Editing a nanobody against a Nif11 domain protein

The starting design is a 119-residue nanobody, set against a Nif11 domain-containing protein from Nostoc.

Target sequence: MDSKTLQQLQDEIQQKLLESVQNAGLDSVLEKYGVLDDKTLKVQWQCNLDPNEIKSGDAADEQGIVLMQRSWCVPCPSNGNPLGCNC

Starting nanobody: QVQLVESGGGLVQAGGSLRLSCAASGSDYRYLIMGWYRQAPGKQRELVAAINFYGRIEYADSVKGRFTISRDNAKNTVYLQMNSLKPGDTAVYYCNLEAEKGLYEYEYWGQGTQVTVSS

Predicted complex (target, then binder):
């Protein structure tokens, strides 16, 4: 996979995951349990593109690819925003 | 680099209305969170309202029902409609942006705009 195509794949997957995290309403869950004002939820993910099962024996010359490693904090630890921020 | 243009502050009588706007200049950025904070003399800066790229909104309790945040993603602009203003709303209002370009995220603050509500 060339670097341009890989970057496009990274961008699209990141966009989908950030959308899911930001729309999940994690601040509302923290508020429901009374922890929004004194705790920070840190959501971390790493996305890998690994050789598939069909190629398990033939993948000796192909390594898994780390697409991204990302963290999102709710609330934001630097400004207190309940919608969160990158952390 | 992102530049912020804040506008809409000023002097208004109690019960009046103002609309703040904050336009971000960078077209290659995605603005994940846009919001408004305020700081009155001798007080800590506080969140007023925030809106994320997907339309999820948070308000401070003190402004719920009176203030409305919105954004125009095509213009990268966030708005704060402030109705039923009270003297206690007097503060410097700051635009705040959480922006993304590629895999990197950046935070930007406006210079602030004065809102003064006279009794």
């Amino acid at each position: 996979m060339d670097s341009k195509t890989l970057q496009q794949l990274q961008d699209e997957i990141q966009q989908k995951l950030l959308e899911s995290v930001q729309n999940a309403g994690l601040d509302s869950v923290l508020e429901k349990y009374g922890v929004l004002d004194d705790k920070t939820l840190k959501v971390q993910w790493q996305c890998n593109l690994d050789p598939n099962e069909i190629k398990s024996g033939d993948a000796a010359d192909e390594q898994g690819i780390v697409l991204m490693q990302r963290s999102w904090c709710v609330p934001c630890p630097s400004n207190g925003n309940p919608l969160g921020c990158n952390c | 680099q992102v530049q912020l243009v804040e506008s809409g502050g000023g002097l208004v009588q109690a019960g009046g209305s103002l609309r703040l706007s904050c336009a971000a200049s960078g077209s290659d950025y995605r603005y994940l969170i846009m919001g408004w904070y305020r700081q009155a003399p001798g007080k800590q800066r506080e969140l007023v309202a925030a809106i994320n790229f997907y339309g999820r909104i948070e308000y401070a309790d003190s402004v719920k029902g009176r203030f409305t945040i919105s954004r125009d993603n095509a213009k990268n602009t966030v708005y704060l409609q402030m109705n039923s203003l009270k003297p206690g709303d007097t503060a410097v209002y700051y635009c705040n942006l959480e922006a993304e370009k590629g895999l990197y995220e950046y935070e930007y603050w406006g210079q602030g705009t004065q809102v003064t509500v006279s009794s």

Residues are numbered sequentially along each chain, with no antibody numbering scheme. Every structure here is computed, and every effect on binding is a judgment from the modelled interface, not a measurement.

The nanobody's CDR1 rests on the target's Q15, W72 and L83. CDR2 lies along the helical stretch from target E19 to S28 and extends to P82 and L83. CDR3 reaches target Q14, R70 and the loop near the C-terminus, where framework residues Y37, L47 and W109 meet target N79 and P82. Each candidate edits the best nanobody so far, which we'll call the parent.

The first candidate is E105Q, in CDR3. The glutamate lies against target R70 and N86, forming a salt bridge with R70. The variant's affinity is estimated to be close to the parent's, so the parent stays. Glutamine touches both residues without the bridge, which suggests the charge adds little in this setting.

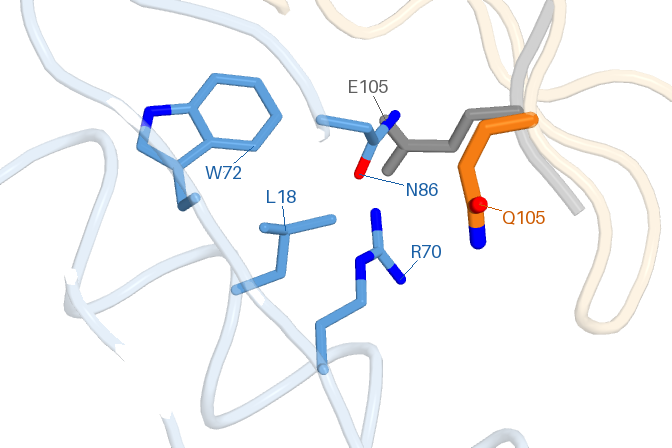
E105Q near target R70 and N86, with the old side chain in gray, the new one in orange and target residues in blue. Dashes in these pictures mark polar contacts in a single prediction; the text counts only contacts that most of the models share.

Next is R56V, in CDR2. The arginine makes a salt bridge with target D27, hydrogen-bonds to S28 and leans on L83. Introducing R56V is predicted to lower binding sharply, and it is dropped. The variant has no reliable placement on the target, plausibly because a short, nonpolar valine can replace neither polar interaction.

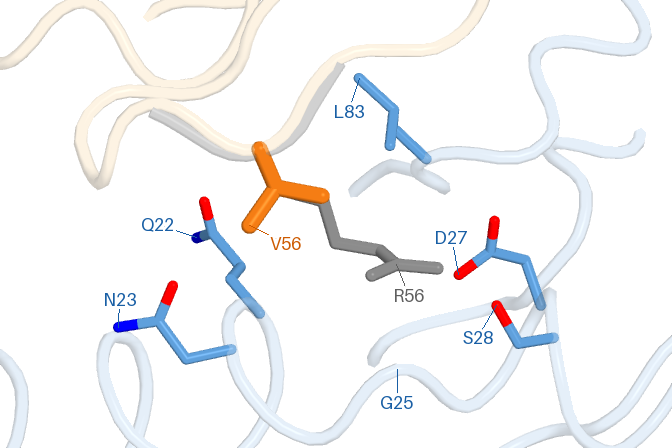
R56V laid onto the parent's pose, near target D27, S28 and L83.

E58W changes a CDR2 glutamate that touches target P82 and L83 and sits near the like charge of D27. It would seem that E58W leaves predicted affinity higher, and this becomes the parent. Tryptophan keeps the P82 and L83 contacts, while the nanobody's L47 picks up target N81. The likely benefit is twofold: the repulsion is gone, and a broad ring suits these nonpolar neighbours.

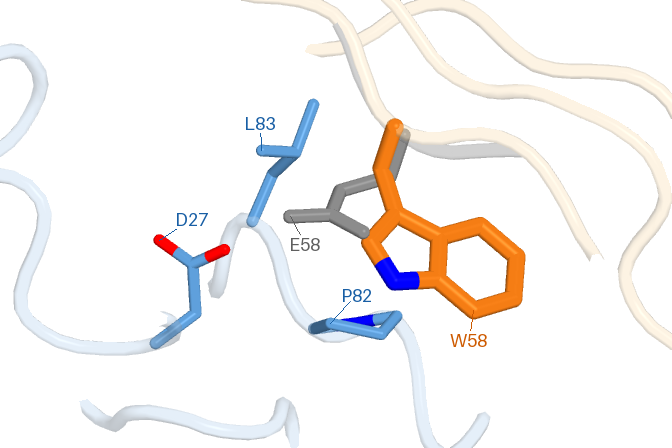
E58W beside target D27, P82 and L83.

E105G removes a side chain that, in this parent, contacts only target N86. Next to the parent, the variant is predicted to bind better, and it is carried forward. Glycine only grazes N86, but the nanobody's L103 now meets target M68 and R70, and its R30 meets Q15. A more flexible CDR3 may be settling differently, though the local contacts don't explain the gain.

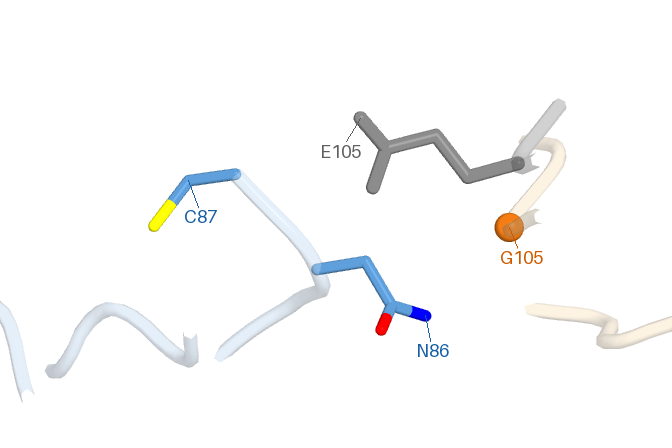
E105G beside target N86 and C87.

E98W replaces a CDR3 glutamate that touches target C85 and hydrogen-bonds to N86, including its backbone. If E98W goes ahead, the parent is expected to be outperformed, so the edit is kept. Tryptophan lies across target C76, C85 and N86 and retains a hydrogen bond to N86. Its ring probably covers the cysteines better than a carboxylate can. The nanobody's R30 also gains a hydrogen bond to target Q15.

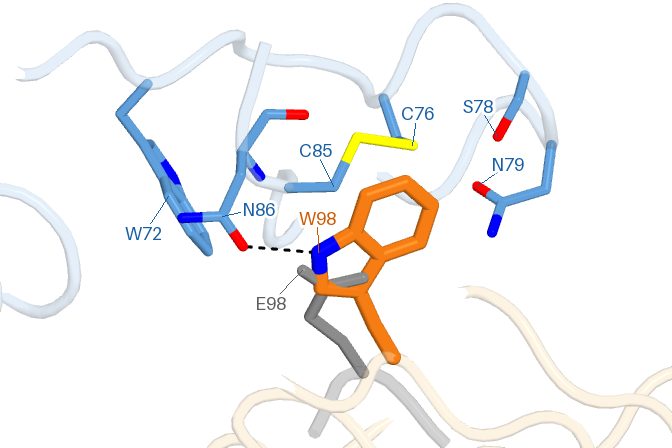
E98W among target C76, C85 and N86.

Y54K swaps out a CDR2 tyrosine resting on target E19, Q22 and N23. Here's the deal with this variant: it is predicted to bind worse, and it is set aside. Lysine touches only N23 and forms no salt bridge with E19. The nanobody's F53 takes up E19 and Q22, but apparently cannot make up for the lost coverage of the helix.

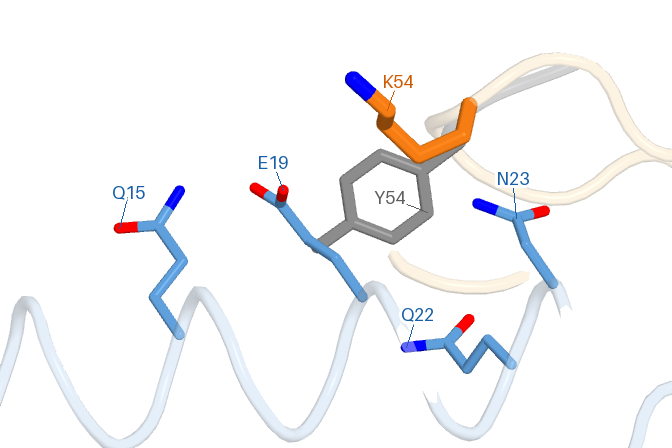
Y54K beside target E19, Q22 and N23.

E107M alters a CDR3 glutamate that contacts and hydrogen-bonds to target N79. Its affinity is estimated to be lower than the parent's, so E107 stays. Methionine rests against target S78 and N79 without the hydrogen bond, and the nanobody's W98 loses target C76. This polar spot seems to prefer a polar partner.

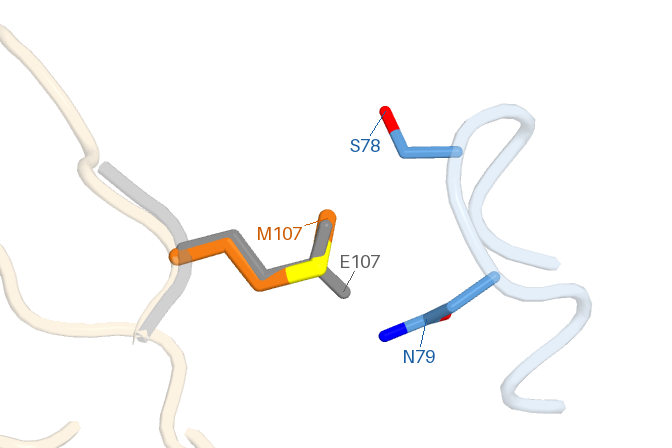
E107M beside target S78 and N79.

W58Y exchanges the ring over target P82 and L83 for a smaller one. Introducing it should leave predicted binding intact, and the parent keeps W58. Tyrosine covers the same residues, suggesting that either uncharged aromatic will serve.

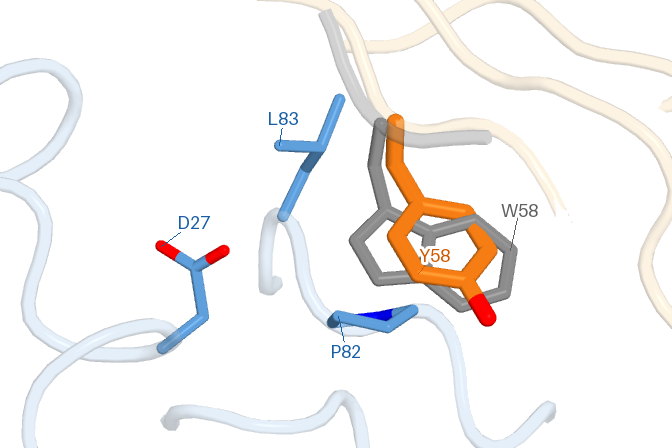
W58Y beside target D27, P82 and L83.

The next candidate combines R56L, W98E, E100A and L103Y. In the parent, R56 holds target D27, S28 and L83, and W98 covers C76, C85 and N86. E100 bridges to target R70 and hydrogen-bonds to N86, while L103 touches R70. It would seem that the set leaves predicted affinity far lower, and it is discarded. L56 keeps only L83, E98 gives up C76, and A100 has no lasting contact, although Y103 adds target M68. The lost salt bridges are plausible causes, but this candidate cannot separate the edits.

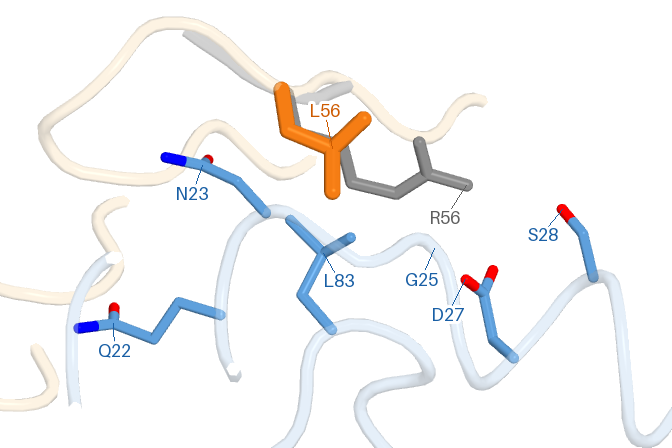
R56L near target D27, S28 and L83.

R56G strips away the side chain that meets target D27, S28 and L83. Next to the parent, this variant is predicted to bind worse, and it is not kept. Glycine just brushes L83, while the nanobody's Y37 and Y54 lose contacts with target N79 and N23, respectively. The arginine's polar links are probably missed, though the contacts don't show why glycine costs less than valine.

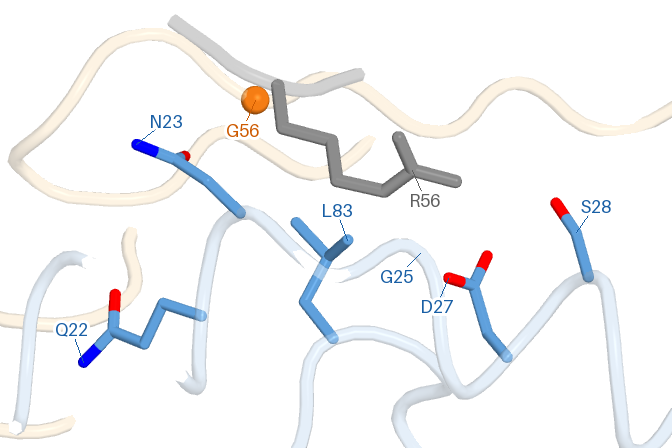
R56G near target D27, S28 and L83.

N52W enlarges a CDR2 asparagine that hydrogen-bonds to target N23 and the backbone of Q22. If N52W goes ahead, the parent is expected to be the far better binder, so N52 stays. No dependable complex emerges. Tryptophan is probably too bulky this close to the helix, and it lacks the amide that made those bonds.

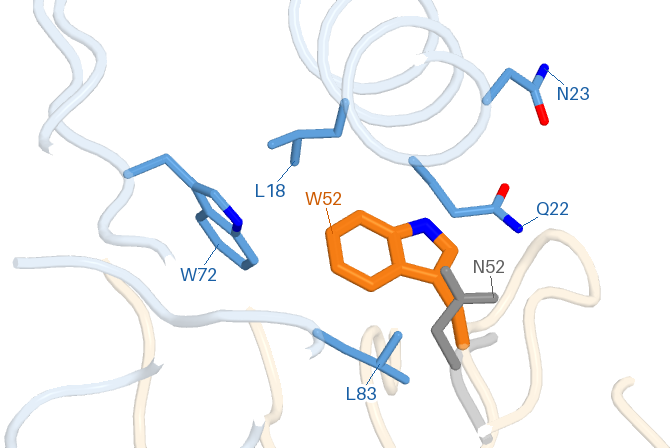
N52W near target Q22, N23 and W72.

R56N puts a short polar group in place of the arginine at target D27, S28 and L83. The verdict is much weaker predicted binding, and the parent stands. Asparagine only skims L83. The nanobody's R30 and N52 lose hydrogen bonds to target Q15 and N23, though its L103 gains a backbone bond to R70. Polarity without reach or charge appears insufficient.

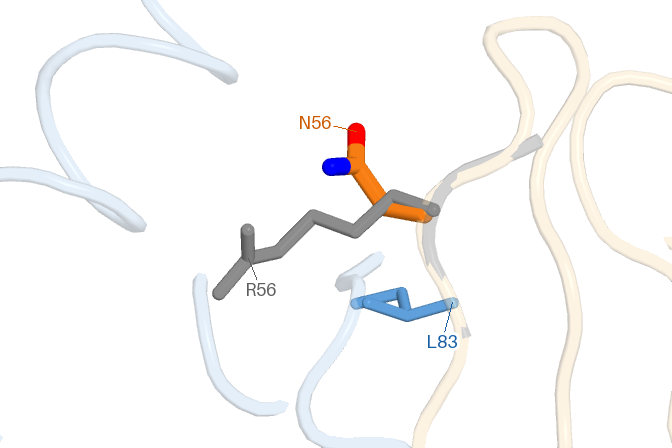
R56N beside target L83, with the parent laid onto the new pose.

Now R56L comes alone, replacing the same arginine and its contacts with target D27, S28 and L83. Its affinity is estimated to be far below the parent's, and it is dropped. The pose shifts: leucine lies against target L18, E19, Q22 and L83, while the nanobody's R30 and Y54 find target D11. The link to D27 and S28 may be what positions CDR2 along the helix. This edit alone could account for the drop in the earlier combination.

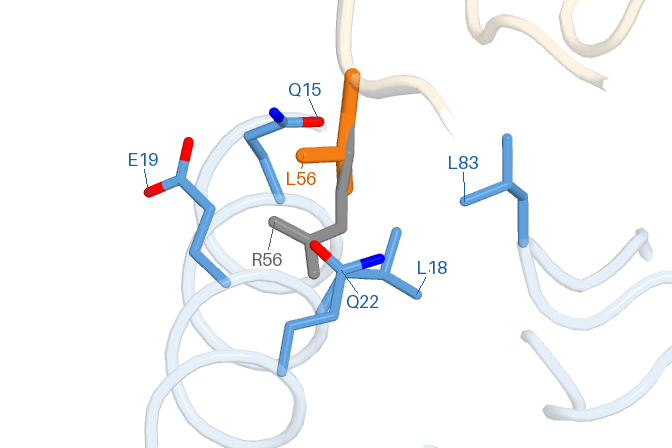
R56L among target L18, E19, Q22 and L83, with the parent laid onto the new pose.

L32F, I33M, R56K and G105I arrive together. In CDR1, L32 touches target W72, and I33 touches W72 and L83. R56 has its usual partners, and G105 grazes target N86. Introducing the set is predicted to lower binding greatly, so none is kept. F32 and M33 preserve the old contacts, and I105 rests on N86. K56 still bridges to target D27 but misses S28, and the nanobody's A50, N52 and W98 each lose a contact. Positive charge alone may not replace arginine, but the other edits could equally be responsible.

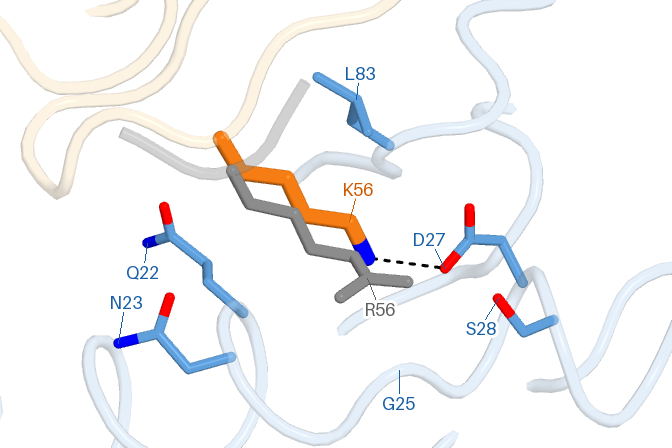
R56K near target D27, S28 and L83.

R56E reverses the charge on the side chain that pairs with target D27 and contacts S28 and L83. It would seem that this leaves predicted affinity much lower, and the parent is unchanged. The variant finds no trustworthy pose, consistent with repulsion from D27 replacing an attraction.

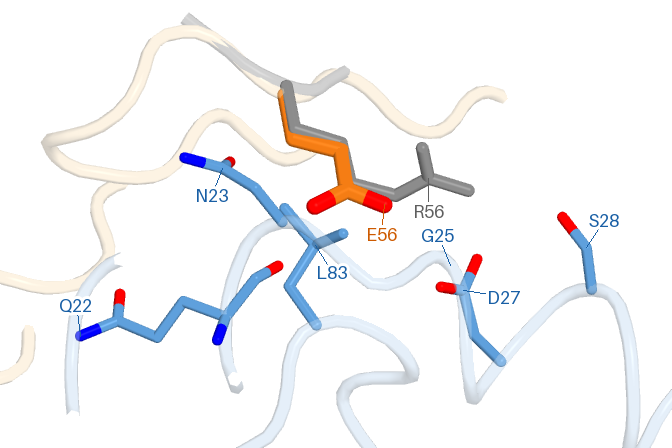
R56E laid onto the parent's pose, near target D27, S28 and L83.

Another candidate carries L32I, N52D, Y54V and L103S. Beforehand, L32 touches target W72, N52 bonds to Q22 and N23, Y54 covers E19, Q22 and N23, and L103 touches R70. Next to the parent, it is predicted to bind far worse, and it is set aside. I32 adds target L18, but D52 loses the hydrogen bonds, V54 keeps only E19, and S103 makes just glancing contacts. The nanobody's R56 also loses target S28. A disturbed CDR2 is a reasonable explanation, though no single edit can be blamed.

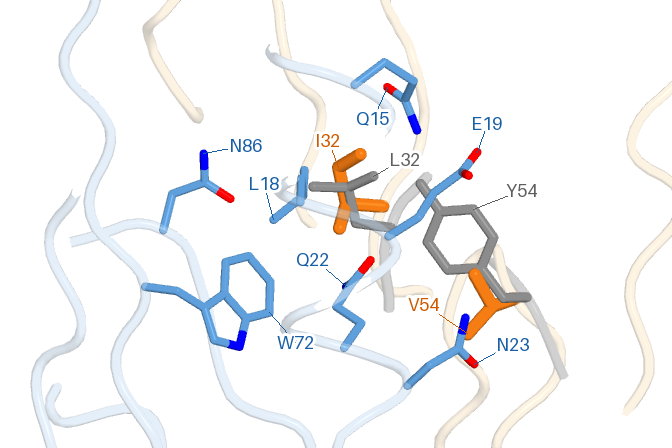
Y54V and L32I near target L18, E19, Q22, N23 and W72.

Then come L32P, F53S, Y54V and G105E. In the parent, L32 touches target W72, F53 in CDR2 has no consistent partner, Y54 covers E19, Q22 and N23, and G105 grazes N86. If these go ahead, the parent is expected to be outperformed, and all are carried forward. P32 meets target L18 and W72, with a backbone hydrogen bond to Q22. S53 also bonds to Q22, V54 keeps the tyrosine's partners, and the restored E105 bridges to target R70. The nanobody's I33 gains target N81 and C85, while its R30 and N52 lose bonds to Q15 and N23, and R56 leaves L83. A closer fit around Q22 may help, but the credit belongs to the group. Y54V has now accompanied both a loss and a gain.

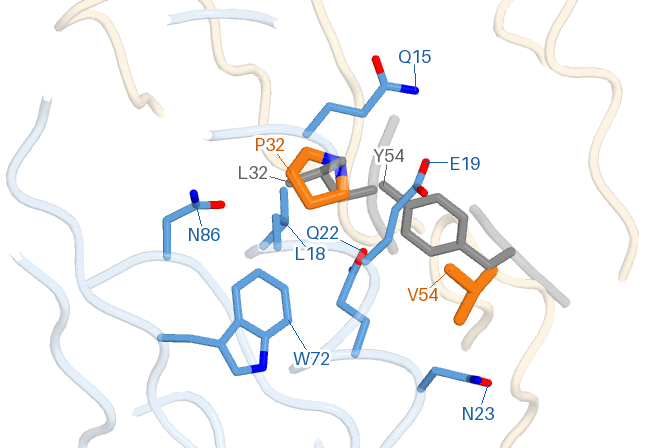
Y54V and L32P near target L18, E19, Q22, N23 and W72.

I51V, N52G, R56Y and G102N follow. In CDR2, I51 brushes target L83, N52 bonds to the Q22 backbone, and R56 engages N23, D27 and S28. In CDR3, the backbone of G102 bonds to target R70. The upshot is far weaker predicted binding, so the parent stays. V51 changes little, G52 loses its bond, and N102 bonds to target Q7 instead. Y56 hydrogen-bonds to target D27 but has no salt bridge or link to S28, and CDR1 sheds contacts with W72, N81 and C85. The changes at 52 and 56 are likely contributors, judging by the earlier single edits there.

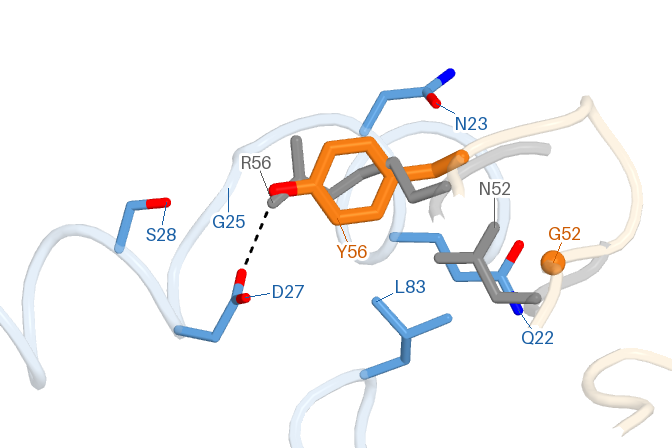
R56Y and N52G near target Q22, G25, D27 and L83.

S53Y replaces the serine that hydrogen-bonds to target Q22. Its affinity is estimated to be close to the parent's, so S53 remains. Tyrosine touches target Q15 and bonds to Q22 through the backbone, and the nanobody's R30 regains its bond to Q15. The position seems tolerant of size, perhaps because both versions hold on to Q22.

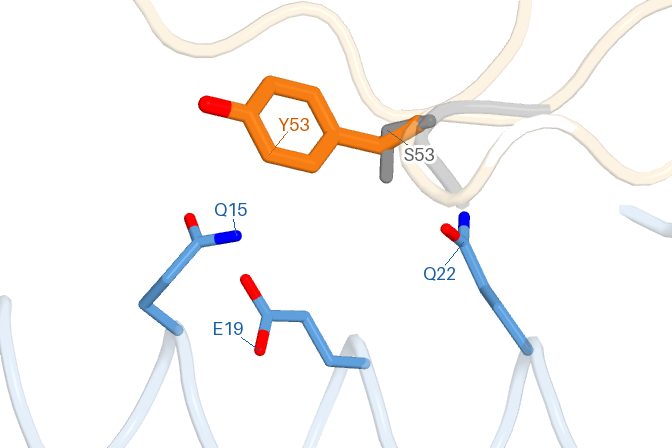
S53Y beside target Q15, E19 and Q22.

The best design overall carries L32P, F53S, Y54V, E58W and E98W, with position 105 back at its original glutamate. It is predicted to bind far better than the start, with a confidently modelled interface.

Final nanobody: QVQLVESGGGLVQAGGSLRLSCAASGSDYRYPIMGWYRQAPGKQRELVAAINSVGRIWYADSVKGRFTISRDNAKNTVYLQMNSLKPGDTAVYYCNLWAEKGLYEYEYWGQGTQVTVSS

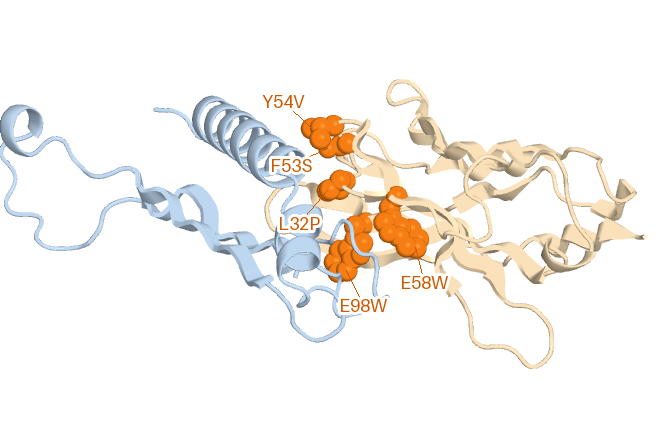
The final complex, with the target in pale blue, the nanobody in pale orange and side chains that differ from the start as orange spheres.

Above all, the predictions favor arginine at nanobody position 56, long enough and suitably charged to engage target D27 and S28 together. Every candidate that replaced it fell behind. They also favor a compact asparagine at 52, bonded to the backbone of target Q22. Proline at 32, serine at 53 and valine at 54 fit around the same helix, though their benefit is supported only as a group with E105.

Along the target's C-terminal loop, the predictions favor tryptophan or tyrosine at nanobody position 58, over P82 and L83, and tryptophan at 98, over C85 and N86. Target N79 suits a hydrogen-bonding partner such as the nanobody's E107, while positions 53 and 105 allow more freedom. The things to avoid are negative charge near target D27 and, on the nanobody, a bulky ring at 52, lysine at 54 and trading the polar links at 56 or 107 for nonpolar contact.